# Minibinder designs against a Paludibacterium TonB family protein

Target sequence: MDDWVNKMERIGALNYPQEVRSQGLSGGPTLSVVINADGSLAALRVTISSHNATLDAAAEKIVRAAAPFAPFPPALAAQAQSLEIRRKWHFTTGNDLSVQ

Starting binder: SEKVRVFPLDVRLRLEDGSLIDAKVAIFLYESGRIEIESTYNKSFAEFIKFNVLFAIQMMGYEIVDEEKAEKIKSEFRQ

Predicted structure:
């Protein structure tokens, strides 16, 4: 648990796009991220653009910087080859977690 | 009561035989820093999803609810 929290904070801080903050941009694309059982990034696609190339590129860069991901635990790897996660990203002008 | 950020995710699992399972996952981030996860599949799948998406959770969309509504949402996953 602690390793996940530390990784989240470190990657988020290092990869939060400076252009997004400095330009006051908000919003984000919907991404499809496909991860193989060995943790490798199998595919990454912008399924719905934010209509801002900076936001789309920022989201893609963060996913690629986080790769490779953890391998599937044995119980999951026995059942599945890969998984796809689809989610809309939402960049903000502030740090929502710092508000409480 | 404590505020809870709820992060819903749509996940598709490709099984060994090539078939697809669509699953829903929700991550619950409490103000205290506690993290819980629910899934329509199984617990080891849910824990894996938690480990692999927390890196960007602050940049994902969420809903803020109180603890009572968070428990209601969780109950929907337990069937």
């Amino acid at each position: 648990m602690d390793d996940w929290v530390n990784k989240m904070e470190r990657i988020g801080a290092l990869n939060y796009p400076q252009e997004v903050r400095s330009q006051g941009l908000s919003g984000g694309p919907t991404l499809s991220v496909v991860i193989n059982a060995d943790g490798s990034l199998a595919a990454l696609r912008v399924t719905i653009s934010s209509h801002n190339a900076t936001l789309d590129a920022a989201a893609e860069k963060i996913v690629r910087a986080a790769a490779p991901f953890a391998p599937f635990p044995p119980a999951l790897a026995a059942q599945a080859q890969s998984l796809e996660i689809r989610r809309k990203w939402h960049f903000t002008t502030g740090n929502d977690l710092s508000v409480q | 009561s404590e505020k809870v950020r709820v992060f819903p995710l749509d996940v598709r699992l490709r099984l060994e035989d090539g078939s697809l399972i669509d699953a829903k996952v929700a991550i619950f981030l409490y103000e205290s820093g506690r993290i819980e996860i629910e899934s329509t599949y199984n617990k080891s799948f849910a824990e894996f999803i938690k480990f692999n998406v927390l890196f960007a959770i602050q940049m994902m969309g969420y809903e803020i609810v109180d603890e009572e509504k968070a428990e209601k949402i969780k109950s929907e996953f337990r069937q």

All structures and binding effects here come from computation, not measurement.

## 1. L15->W + Q58->M

With L15->W + Q58->M, predicted affinity is lower than for the starting binder, which remains the baseline. Originally, L15 rests on target A80 and hydrogen-bonds through its backbone to target Q81, while Q58 touches target L97. The variant cannot be placed reliably, so contacts cannot show which mutation is responsible.

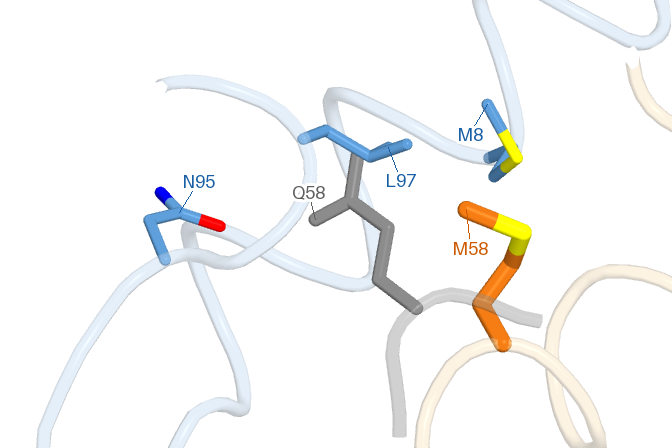
Q58->M overlaid on the baseline pose near target M8, N95 and L97, with the old side chain gray, the new orange and the target blue. These views use one predicted model apiece and draw its polar contacts as dashes; the text goes by what most predictions agree on, which may be fewer bonds.

## 2. G61->S

G61->S is predicted to be helpful and enters the baseline. The loop glycine offers just a backbone hydrogen bond to target R87. Serine keeps it, bonds to R87 through its hydroxyl too, and pairs with the backbone of target K88, plausibly securing the loop.

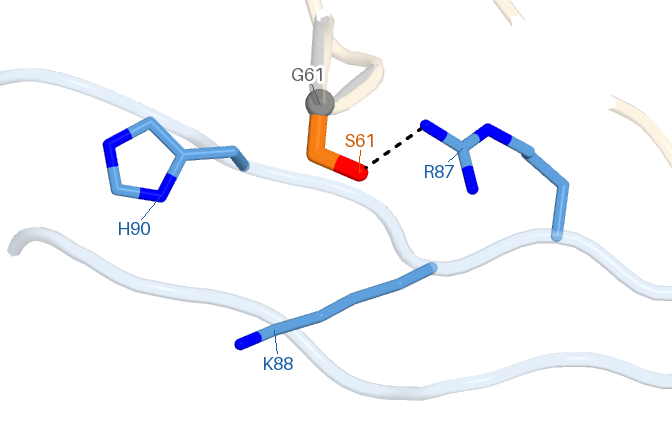
G61->S beside target R87, K88 and H90.

## 3. Q58->N

Q58->N leaves computed binding about level and is not kept. Glutamine reaches target G12 and L97, whereas the shorter asparagine finds no lasting partner, suggesting that those contacts contribute little.

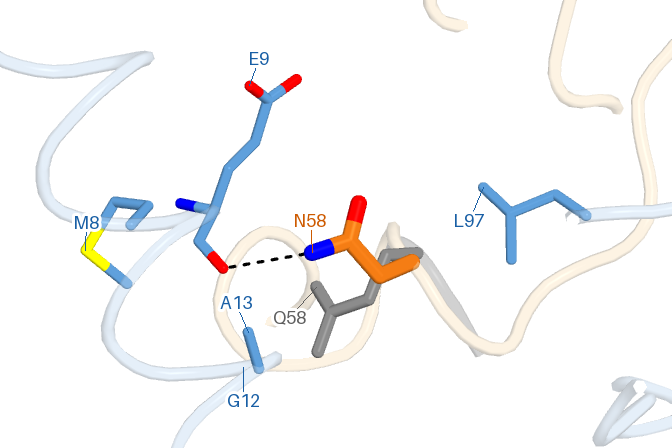
Q58->N near target G12 and L97.

## 4. L15->S + L54->A

L15->S + L54->A outperforms the baseline in silico and replaces it. S15 trades leucine's contacts with target A80 and Q81 for a hydrogen bond to the target Q79 backbone. In the binder's helix, A54 retains target W4 but loses M8, while binder K50 also reaches W4. Either the polar bond or the repacking could explain the gain.

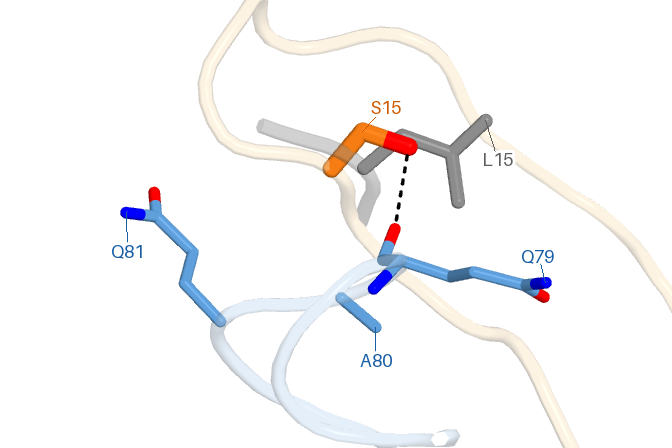
L15->S beside target Q79, A80 and Q81.

## 5. Q58->S + M60->R

Q58->S + M60->R makes the modelled interaction much weaker, so the baseline stands. These loop positions lose their packing on target L97 and R87, respectively, and make only glancing contacts in a shifted pose. Repulsion between the new arginine and target R87 is a plausible cause, though neither mutation is isolated.

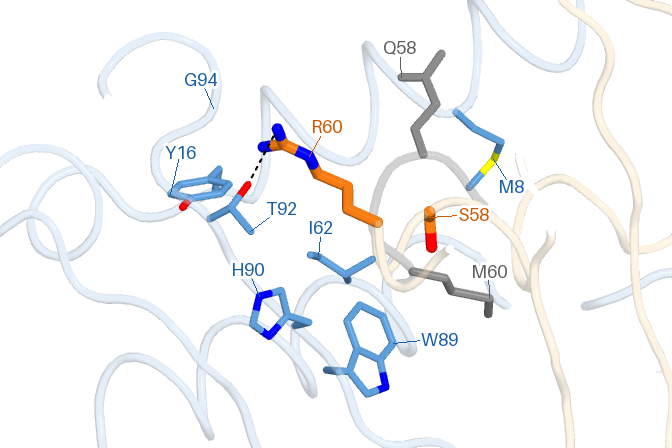
Q58->S + M60->R near target Y16, I62, W89 and H90, with the old binder overlaid on the new pose.

## 6. E16->A + F55->Y

E16->A + F55->Y is predicted to be harmless, but brings no advantage and is dropped. Alanine only grazes target Q81, where glutamate packs. Tyrosine preserves phenylalanine's contacts with target I62, V63, A66 and F69 and adds W89, so this hydrophobic patch appears to accept either ring.

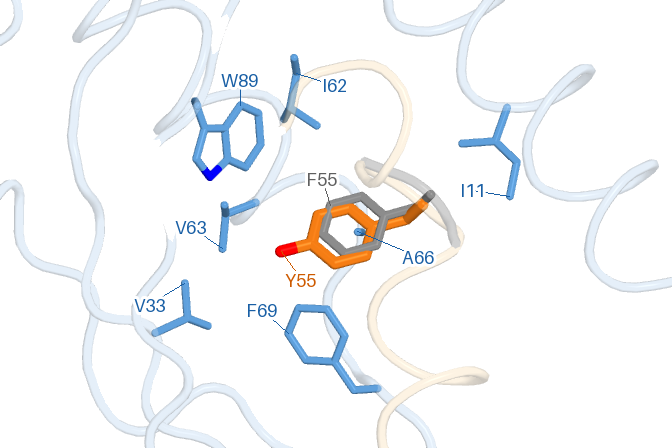
F55->Y among target I62, V63, A66, F69 and W89.

## 7. V11->R + F45->Y

Computed binding goes down sharply with V11->R + F45->Y, and both are discarded. In the baseline, strand residue V11 meets target L83 and helix residue F45 meets target L76. The variant has no dependable pose. Burying a charge or a hydroxyl against these leucines could be costly, but that is an inference from the old contacts alone.

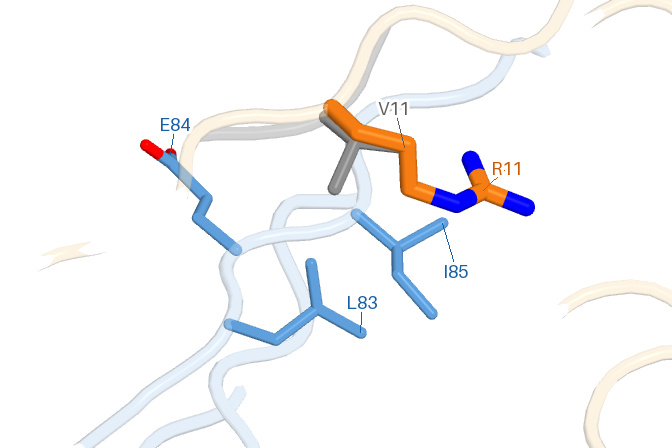
V11->R near target L83, E84 and I85.

## 8. F51->N

Predicted affinity is higher with F51->N, which is carried forward. Phenylalanine lies against target A70, while asparagine only brushes target A70 and P73. The binder shifts: its N42 bonds to target Q79 and its S44 engages target A75 and L76, while its P8 and D10 release target R87 and R86. Removing the ring may let the helix settle more favorably.

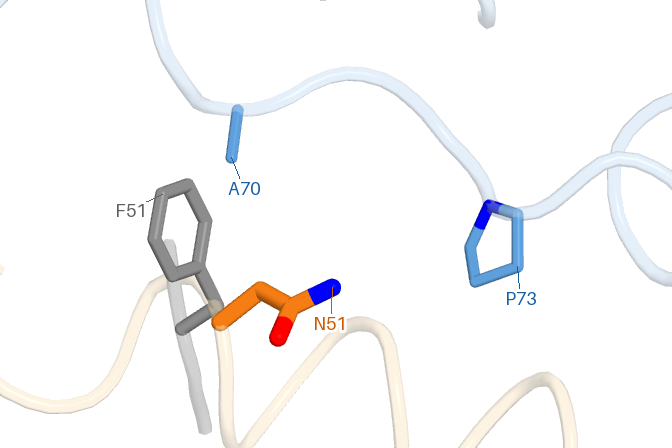
F51->N near target A70 and P73, with the old binder overlaid on the new pose.

## 9. M59->P + M60->R

M59->P + M60->R is predicted to be very harmful and is set aside. M59 spans target Y16, I62, W89 and F91. Proline keeps the backbone bond to target H90 but no longer reaches Y16 or I62. R60 still lies against target R87, now bringing like charges together. Both lost packing and repulsion may contribute.

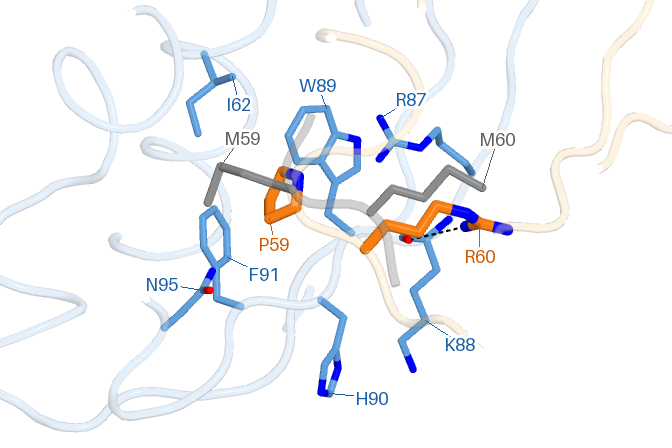
M59->P + M60->R beside target I62, R87, W89, H90 and F91.

## 10. I35->W + M59->G

The design with I35->W + M59->G greatly underperforms in silico, leaving the baseline unchanged. Binder I35, on a strand, touches target W4, but tryptophan holds no consistent contact. G59 retains the backbone bond to target H90 and loses all of methionine's packing. That bond alone seems insufficient, although W35 may share the blame.

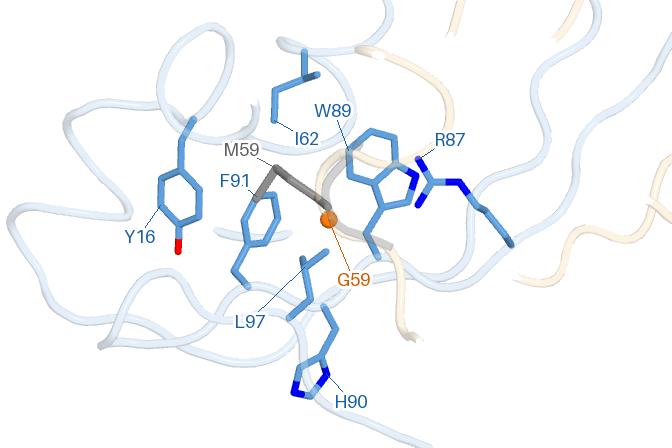
M59->G near target Y16, I62, W89, H90 and F91.

## 11. V11->I

With V11->I alone, the modelled interaction gets much weaker, so valine stays. The side-chain contact moves from target L83 to I85. Binder P8 and D10 regain backbone bonds, but binder S44 loses its bond to target L76, and binder F55 and A56 lose theirs to target R87. An extra methyl group may be enough to disturb how strand and helix fit together.

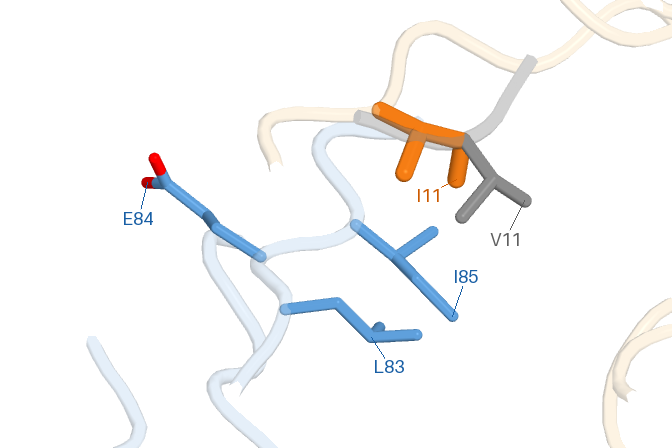
V11->I beside target L83, E84 and I85.

## 12. L9->W + M59->I

L9->W + M59->I gives far lower predicted affinity and is not adopted. W9 touches target I85 and R87, as leucine does. The branched I59 keeps only target W89, losing methionine's other packing and the backbone bond to target H90. This again points to position 59, though tryptophan's bulk could also matter.

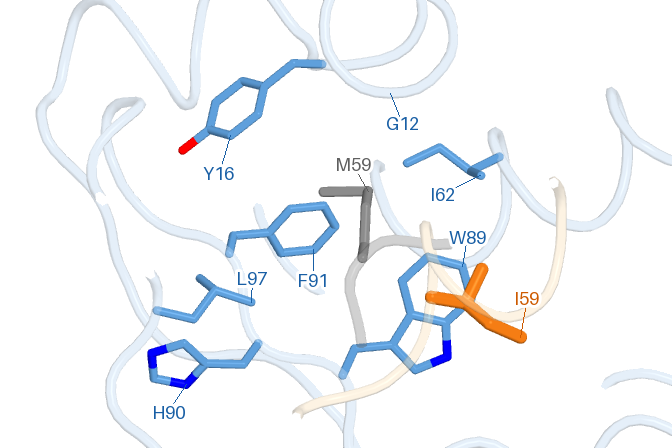
M59->I near target Y16, I62, W89, H90 and F91.

## 13. R5->F

R5->F is predicted to be harmful, and arginine is retained. Both side chains reach target V5 from the binder's first strand, but only arginine forms a salt bridge with target E9. Losing that charge pair is the likely cost.

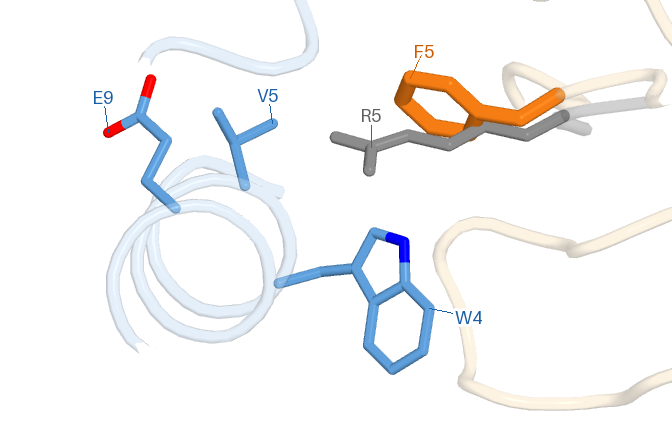
R5->F near target W4, V5 and E9.

## 14. D10->S + S15->L

Computed binding goes up with D10->S + S15->L, which becomes the baseline and restores the starting leucine. Position 10 still only skims target E84, I85 and R86, and position 15 keeps its backbone bond to target Q81, so local contacts do not explain the gain. The strand may sit better overall: binder V11 gains target I85, binder L13 gains target L83, and binder E16 pairs with the target Q79 backbone.

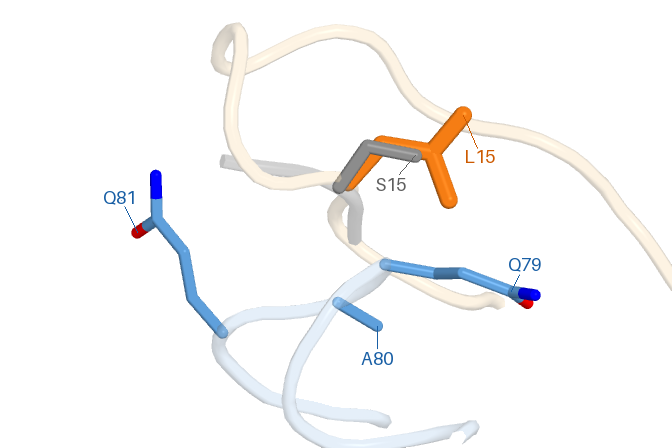
S15->L beside target Q79, A80 and Q81.

## 15. R14->W

R14->W leaves predicted affinity essentially unchanged, and the baseline holds. Side-chain packing moves from target Q81 to L83 and E84, while backbone bonds to target Q81 and S82 persist. The backbone probably matters more here than the side chain.

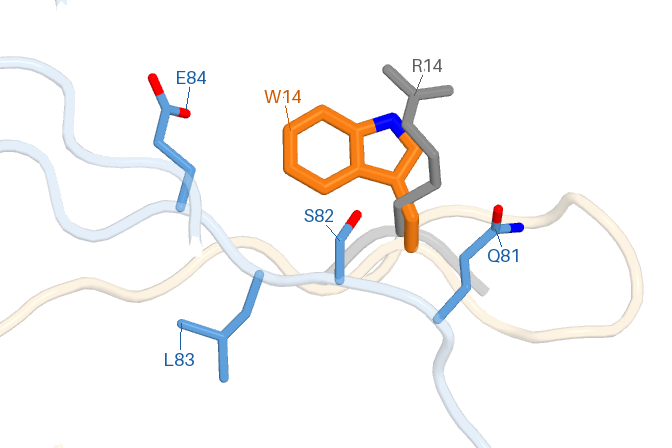
R14->W along target Q81, S82, L83 and E84.

## 16. E16->G + N52->D

E16->G + N52->D underperforms by a wide margin in silico and is rejected. G16 keeps its backbone bonds but loses packing on target Q79 and A80. D52 still touches target A70 but loses the hydrogen bond to its backbone, presumably because aspartate lacks asparagine's amide donor. The pose also shifts, and either the missing bond or a looser glycine loop could be responsible.

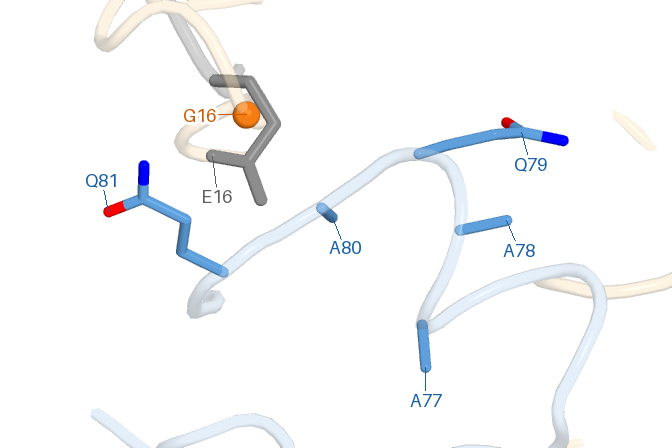
E16->G near target Q79, A80 and Q81.

## What the target wants from a binder

The best overall is design 14, with far higher predicted affinity than the start and a confidently modelled interface. Its net mutations are D10->S + F51->N + L54->A + G61->S.

Final binder: SEKVRVFPLSVRLRLEDGSLIDAKVAIFLYESGRIEIESTYNKSFAEFIKNNVAFAIQMMSYEIVDEEKAEKIKSEFRQ

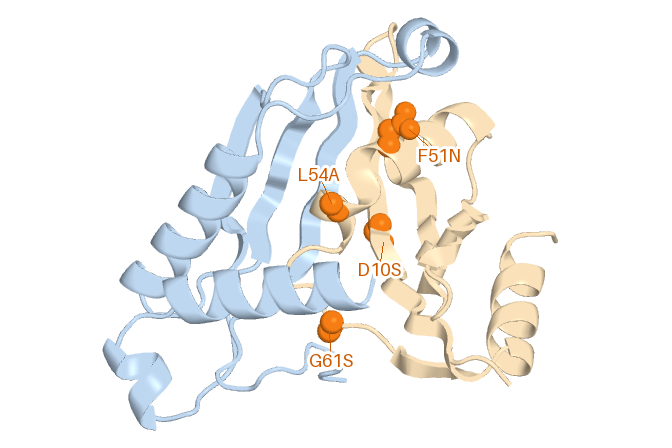
The final complex, with the target pale blue, the binder pale orange and side chains that differ from the start as orange spheres.

The predictions favor a binder whose residues 12, 14 and 16 pair backbone to backbone with the target stretch from Q79 to E84. Aliphatic binder residues L9, V11 and L13 cover target L83 and I85. Position 11 is best left as valine, since even isoleucine is costly.

On the binder's helix, the models favor aromatic F45 and F48 around target L76, phenylalanine or tyrosine at 55 against target V63, A66 and F69, and a hydrogen-bond donor at 52 for target A70. Bulk is not needed everywhere: asparagine is preferred to phenylalanine at 51, and alanine suffices at 54.

In the following binder loop, they favor a long, flexible methionine at 59 against target I62, W89 and F91, an uncharged methionine at 60 beside target R87, and serine at 61. Replacing M59 or placing arginine at 60 looks best avoided, although all that evidence comes from paired mutations. Binder R5 is worth keeping for target E9, while R14->W and Q58->N suggest room to vary those positions at little predicted cost.